Designing a helical minibinder against TetR

How does a small protein grip a surface made largely of short or oily side chains, with acidic residues at its edges? Nonpolar groups must fit closely, and any polar group that gives up water needs a new partner. That is the problem at this site on the regulatory protein TetR from Corynebacterium vitaeruminis. All structures and binding effects here come from computation, with nothing measured.

Target sequence: MSAAGKDELLEAARSEFEAKGYKATSVAAIARRAGMAVGTVYLRYPSKYELFREVYAAVNREQKTRLRNSIDWSDPKRALVAWLEGNIEALASDPILAAWRDGALGPRLRAEVASPEVDFLSRQFETWRAEGRVTAELSGETVAGLLGAFDVLDRSAEVEPPTISFLLRAVMDSLFPE

Starting binder sequence: MNLENYTAEELFKLLFEFYDMYKKIPSKNSKMKKKIIYIIAYLLAEIAIALKKEYKKKKDKKDS

The predicted pose of the binder on its target:
């Protein structure tokens, strides 16, 4: 646990962004909610966008952690489908996470926000491969390439989420035949 | 491009090459990055097909 465990500015910002959306939220309203002077907020985050990006990253990490913990990883195909569906649902239902596909915010977020799940998914694939669950003999480099390809598809926003979902399911169904 | 005769292993190698190329192309070359994205999506579909064919062959051999 970090020293604080909770960042009061980021929590105030999260509440404001959730209630009003990015455009309608002001840094002044966030500062007031946090009990801070506006100038103090700008010293930490030079723009509304940079403050939003940090809120986004925190919400994304929390959502990924909750989803990871809710999934039974002993069944690769079910686990990966549940992971995919949970992430699609999060983008559809969470007003902050929806910014990933927003025309104005999305491109910057996709360029700047890390994918916290990559290391976890890589290790999980290695576990499944070591257990003999994978139909093809895959090197660690091949697994990294596969995960990187889906990450790139998602970040590019050139391929619609339903198409990414279809491709992921097709590859996973073929990779983990049961 | 006709990849029907490629093995899953060969298709994964191509996928890695295009993924690596995508990472190395500057963001200012958006046309090229878009083309590579569609190639990556196409390769993923072909990988799914190849994996399914190879599993079928493996299963048929084991069952006989």
């Amino acid at each position: 646990m970090s020293a604080a465990g909770k960042d009061e500015l980021l929590e105030a910002a999260r509440s404001e962004f959730e209630a009003k959306g990015y455009k309608a939220t002001s840094v002044a309203a966030i500062a007031r909610r946090a009990g801070m002077a506006v100038g103090t907020v700008y010293l930490r985050y030079p723009s509304k966008y940079e403050l939003f990006r940090e809120v986004y990253a925190a919400v994304n990490r929390e959502q990924k952690t909750r989803l990871r913990n809710s999934i039974d990883w002993s069944d690769p195909k079910r686990a990966l489908v549940a992971w995919l569906e949970g992430n699609i649902e999060a983008l559809a239902s969470d007003p902050i996470l929806a910014a990933w596909r927003d025309g104005a915010l999305g491109p910057r977020l996709r360029a700047e926000v890390a994918s916290p799940e990559v290391d976890f998914l890589s290790r999980q694939f290695e576990t499944w491969r070591a257990e003999g669950r994978v139909t093809a003999e895959l090197s660690g480099e091949t697994v990294a390439g596969l995960l990187g390809a889906f990450d790139v598809l998602d970040r590019s926003a050139e391929v619609e989420p339903p198409t990414i979902s279809f491709l992921l399911r097709a590859v996973m169904d073929s990779l983990f035949p049961e | 491009m006709n990849l029907e005769n490629y093995t899953a292993e060969e298709l994964f190698k191509l996928l890695f090459e295009f993924y690596d190329m995508y990472k190395k192309i500057p963001s200012k070359n958006s046309k090229m990055k878009k083309k590579i994205i569609y190639i990556i999506a196409y390769l993923l579909a072909e990988i799914a097909i190849a994996l399914k064919k190879e599993y079928k062959k493996k299963k048929d051999k084991k069952d006989s």

The 64-residue binder meets the target with two helices. Each mutant is compared with the reference, meaning the best design so far, which at first is the starting binder.

1. What does A48R do in the binder's second helix? Prediction: computed binding goes down sharply. Ala48 rests against the target's Ala170 and Val171 and makes a backbone hydrogen bond to Ser174. With arginine, no reliable bound arrangement emerges. A long, charged side chain probably cannot be housed where the two proteins come so close.

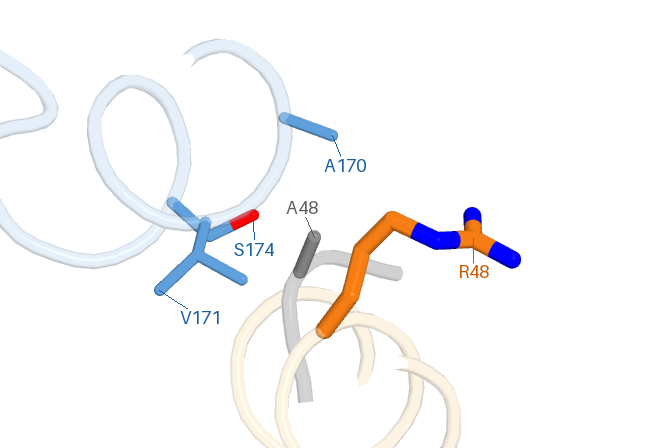
A48R beside the target's Ala170, Val171 and Ser174, with the old side chain in gray, the new one in orange and target residues in blue. In every panel, a dashed line is a polar contact in that particular model; the text follows the consensus of the predictions, so the two can differ.

2. What about A45D, about a turn earlier in that helix? Prediction: the mutant is expected to be a much weaker binder. Ala45 only grazes the target's Leu167, and the aspartate version cannot be placed with confidence. A carboxylate facing leucine would likely lose water without gaining a partner, so even a light contact can restrict the choice of residue.

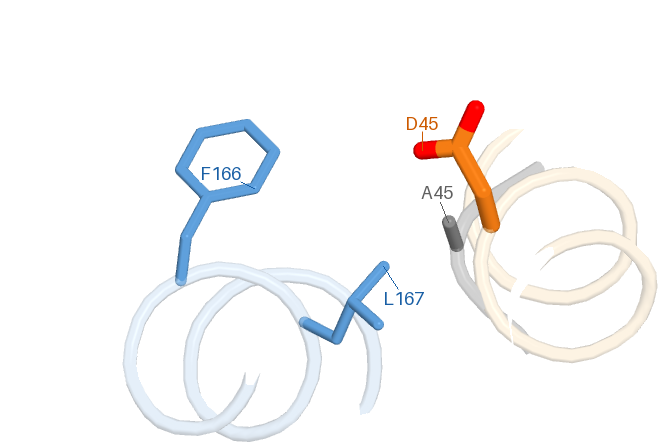
A45D with the target's Phe166 and Leu167.

3. How does K58Q fare, near the far end of the second helix? Prediction: computed binding goes down. Lys58 just brushes the target's Thr135, whereas Gln58 hydrogen-bonds to Glu137, and the binder's Leu51 gains contact with target Leu138. However, the binder's Glu54 now lies against Glu137 too. Removing a positive charge as two acids approach may cost more than the hydrogen bond returns.

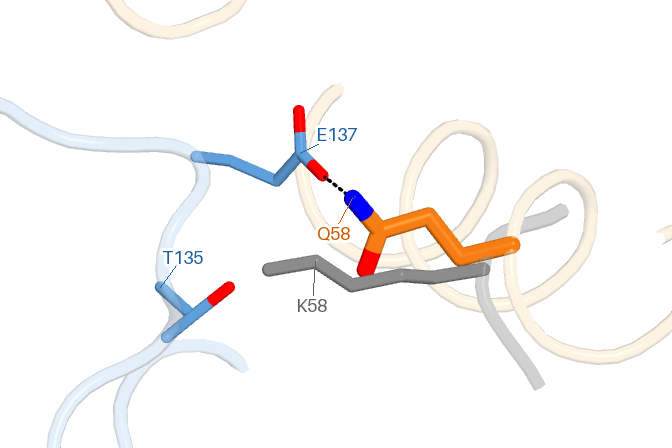
K58Q with the target's Thr135 and Glu137.

4. What happens with A48L, which offers a nonpolar side chain? Prediction: a far weaker binder is expected. The close fit of Ala48 against the target's Ala170 and Val171 gives way to an uncertain complex. Leucine matches these neighbours in chemistry, so its branched bulk is the likely trouble.

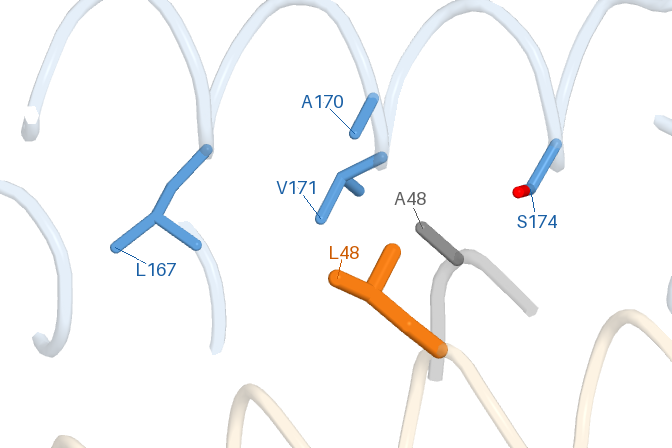
A48L among the target's Leu167, Ala170, Val171 and Ser174.

5. And A48D, with a shorter, acidic side chain? Prediction: computed binding falls steeply, and there is no dependable model of the complex. Aspartate would bring a charge onto the target's Ala170 and Val171, where alanine presents only a methyl group. Being shorter than arginine is apparently not enough.

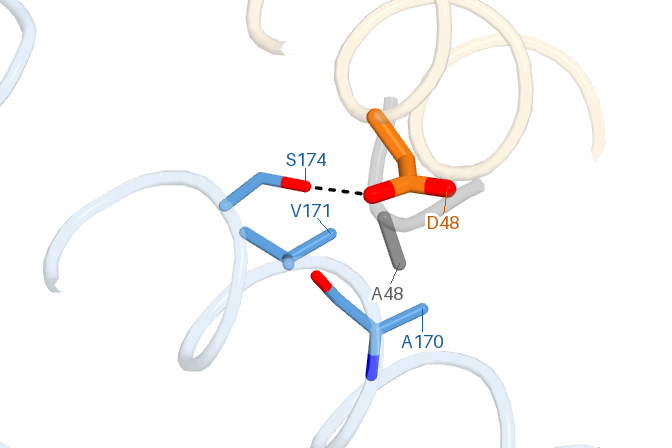
A48D next to the target's Ala170, Val171 and Ser174.

6. What follows from L44Y, in the middle of the second helix? Prediction: this is expected to be a much weaker binder. Leu44 nestles among the target's Ala149, Phe150 and Val171, and with tyrosine the binder finds no convincing position. The rigid ring may be too long for this hollow, whose nonpolar walls also offer little to a hydroxyl.

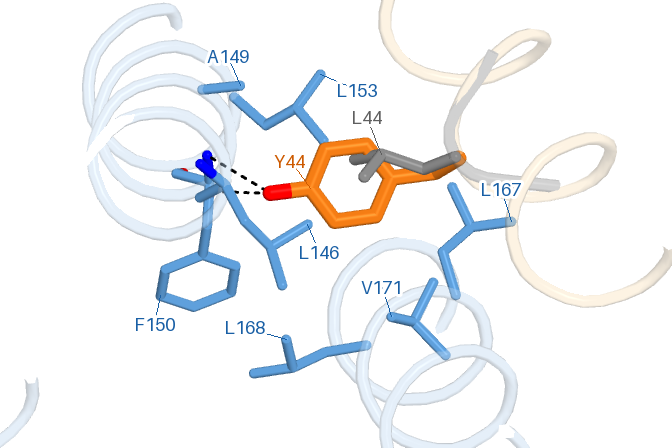
L44Y surrounded by the target's Leu146, Ala149, Phe150, Leu153 and Val171.

7. How does the same exchange in reverse, Y55L, play out? Prediction: computed binding goes down. Tyr55 lies against the target's Pro177, while Leu55 touches Ser174 instead, and the binder's Leu51 loses contact with target Leu175. Aromatic rings pair well with proline, and the shorter leucine plausibly covers this edge less effectively.

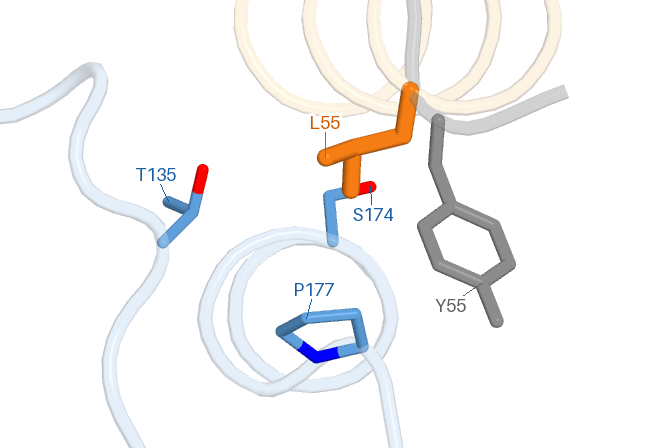
Y55L near the target's Thr135, Ser174 and Pro177.

8. What is the effect of A41W? Prediction: a large drop in computed binding. The binder's Ala41 sits against the target's Leu153, and the tryptophan mutant yields no trustworthy complex. An indole in place of a methyl probably holds the second helix away from the surface.

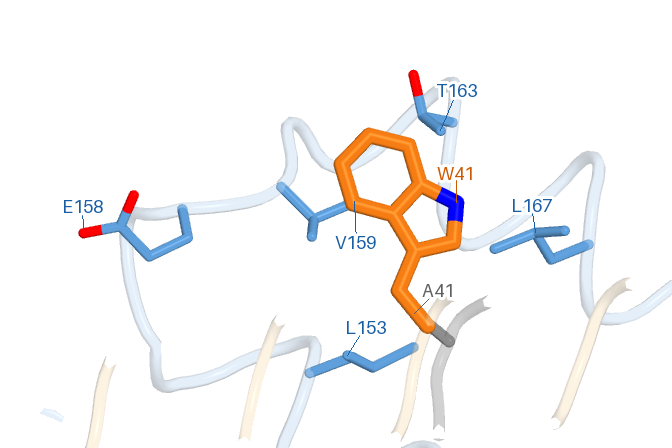
A41W with the target's Leu153, Glu158, Val159, Thr163 and Leu167.

9. What does proline do, in A48P? Prediction: the mutant is expected to be a stronger binder, and it becomes the reference. Like alanine, Pro48 touches the target's Ala170 and Val171 and makes the backbone hydrogen bond to Ser174, while the binder's Ile37 loses contact with target Val152. These contacts do not explain the gain. Proline usually disturbs helices, but its compact, uncharged ring may fit where arginine, leucine and aspartate do not.

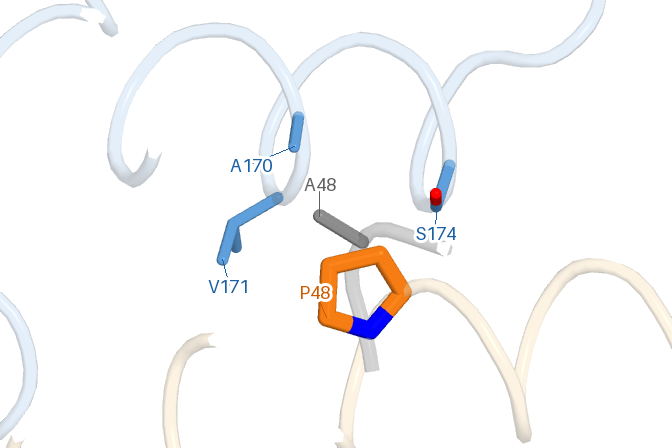
A48P against the target's Ala170, Val171 and Ser174.

10. With Pro48 in place, what comes of Y38L? Prediction: computed binding goes down a long way. Tyr38 both leans on the target's Glu158 and hydrogen-bonds to it, whereas Leu38 keeps no consistent contact with the target. Leucine has no donor for a carboxylate, so the mutation likely removes an anchor at this end of the site.

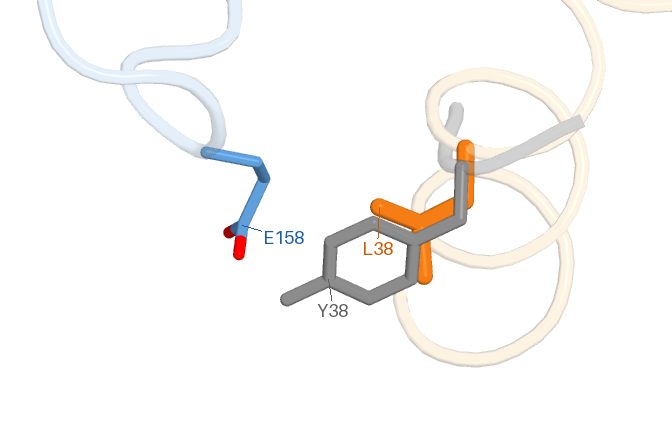
Y38L and the target's Glu158.

11. Turning to the first helix, what does F16Q do? Prediction: computed binding goes up, and the reference now carries A48P + F16Q. Phe16 hardly reaches the target's Glu141 and Gly145, but Gln16 settles on Gly145 and hydrogen-bonds to its backbone. Glycine leaves the main chain accessible, which probably suits a slender amide. The binder's Leu15 also gains Gly145, and its Ala8 and Phe12 gain Glu137. In exchange, Phe12, Leu51 and Tyr55 lose the target's Leu146, Leu175 and Pro177 respectively, so the hydrogen bond is part of a wider adjustment.

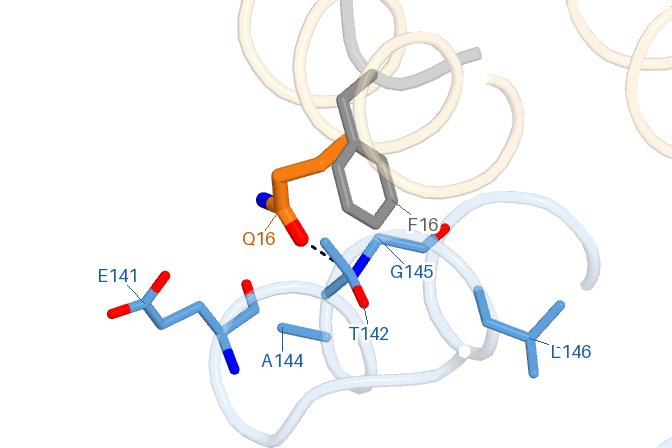
F16Q with the target's Glu141, Thr142, Ala144, Gly145 and Leu146.

12. How does Y22H, further along the first helix, compare? Prediction: it is expected to be a far weaker binder. Tyr22 covers the target's Val152, and with histidine the binding geometry is left unresolved. A smaller, more polar ring is presumably a poor cover for valine.

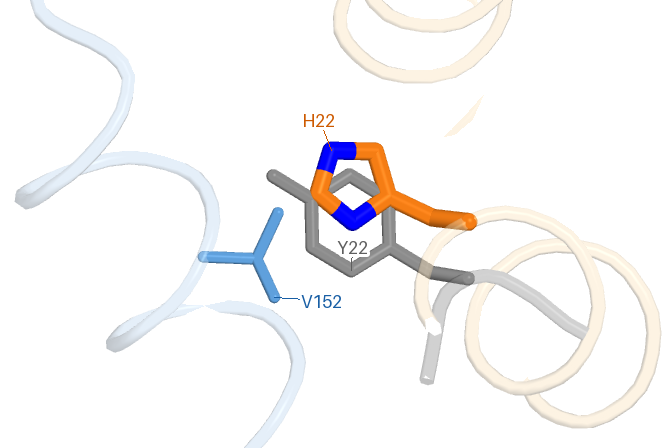
Y22H beside the target's Val152.

13. What about Y22L at the same position? Prediction: computed binding again drops greatly, with no credible placement of the binder. Leucine should be chemically comfortable on the target's Val152, so greasiness alone seems insufficient. Taken with histidine, this suggests that tyrosine's reach or broad ring matters, either for the contact or for the binder's own fold.

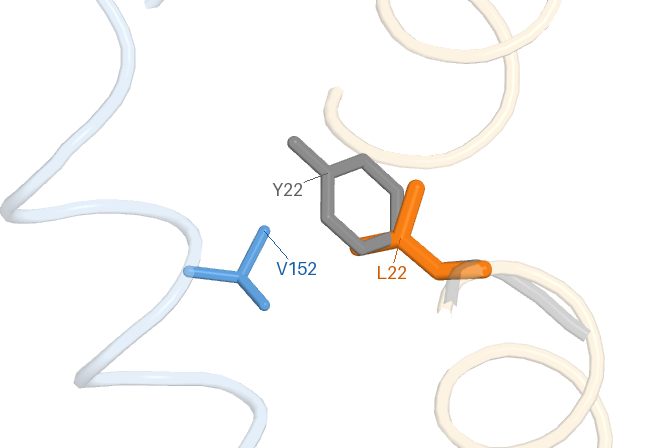
Y22L laid onto the earlier design's pose, beside the target's Val152.

14. What does A41L bring to the second helix? Prediction: a much weaker binder is expected. Ala41 contacts the target's Leu153, whereas Leu41 contacts Val159. The binder's Phe12, Ile47 and Leu51 pick up target Leu146, Val171 and Leu175 respectively, but Ala8 and Phe12 leave Glu137, and Leu15 leaves Gly145. Extra bulk seems to shift the whole binder, and together with tryptophan this points to a position with little room.

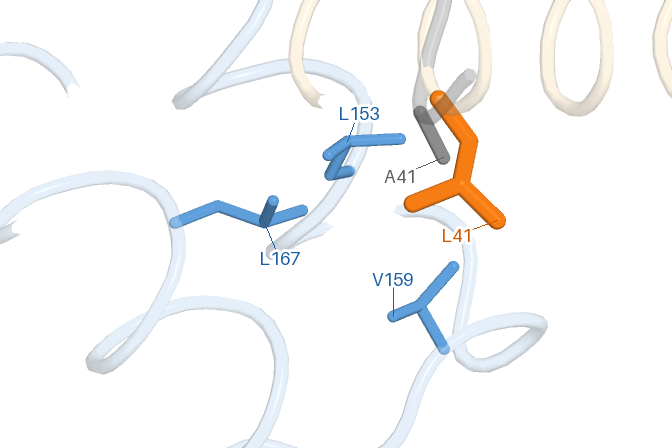
A41L with the target's Leu153, Val159 and Leu167.

15. What difference does one hydroxyl make, in F12Y? Prediction: computed binding goes down markedly. Phe12 touches the target's Glu137, Leu138, Thr142 and Leu175. Tyr12 keeps Leu138 and Thr142 but trades the others for Leu146. The binder's Ala8 and Leu15 slip off target Glu137 and Gly145, and Gln16 loses its hydrogen bond to Gly145. Accommodating the hydroxyl among leucines probably displaces the first helix.

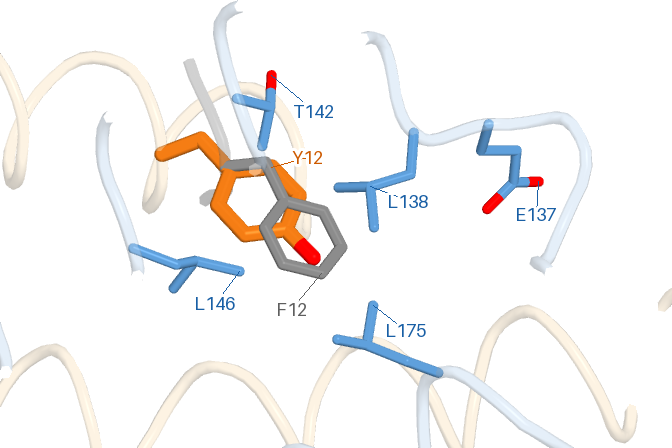
F12Y among the target's Glu137, Leu138, Thr142, Leu146 and Leu175.

16. How does A8I fare, near the start of the first helix? Prediction: the mutant is expected to be a weaker binder. Both Ala8 and Ile8 touch the target's Glu137, but the binder's Leu51 loses its contact with that residue. A larger hydrocarbon has little to offer an acid and may crowd this corner, though the contacts leave the cause uncertain.

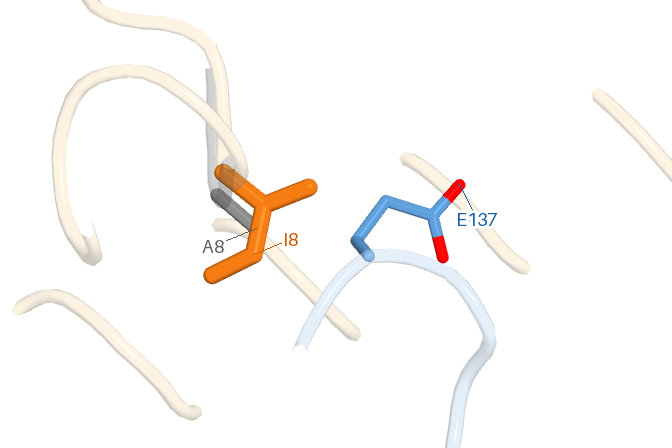
A8I next to the target's Glu137.

The best design overall carries F16Q + A48P. It is expected to be a much stronger binder than the starting design, and its interface is modelled with confidence.

Final binder sequence: MNLENYTAEELFKLLQEFYDMYKKIPSKNSKMKKKIIYIIAYLLAEIPIALKKEYKKKKDKKDS

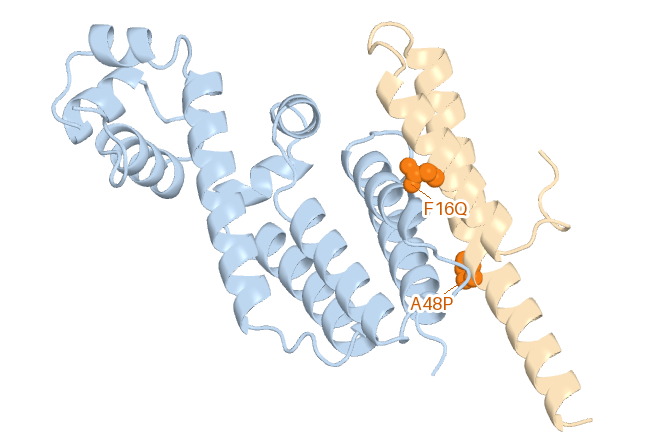
The whole final complex, with the target in pale blue, the binder in pale orange and the side chains changed by F16Q + A48P as orange spheres.

So what does this target want from a binder? The predictions favor a closely fitted nonpolar core. On the first helix, that means Phe12 on the target's Leu138, Thr142 and Leu175, and Tyr22 on Val152. On the second, it means Leu44 among the target's Ala149, Phe150, Leu153 and Val171, a small Ala41 on Leu153, and a compact Pro48 on Ala170 and Val171. The binder's Leu15, Tyr19, Ile37, Ile40 and Leu51 extend the contact surface, although no mutant tests them.

Polar groups are favored where they have a partner. The binder's Gln16 finds the backbone of target Gly145, while its Tyr38 and Lys34 engage Glu158 through a hydrogen bond and a salt bridge. In the final model, the binder's Lys58 pairs with target Glu137, perhaps offsetting the binder's nearby Glu54.

The predictions argue against bulky side chains at binder positions 8, 41 and 48, charged ones at 48, an acid at 45, and tyrosine at 12 or 44. They also disfavor losing Lys58 or replacing the tyrosines at 22, 38 and 55 with the smaller residues tried. An added contact is favored only when the rest of the interface can accommodate it.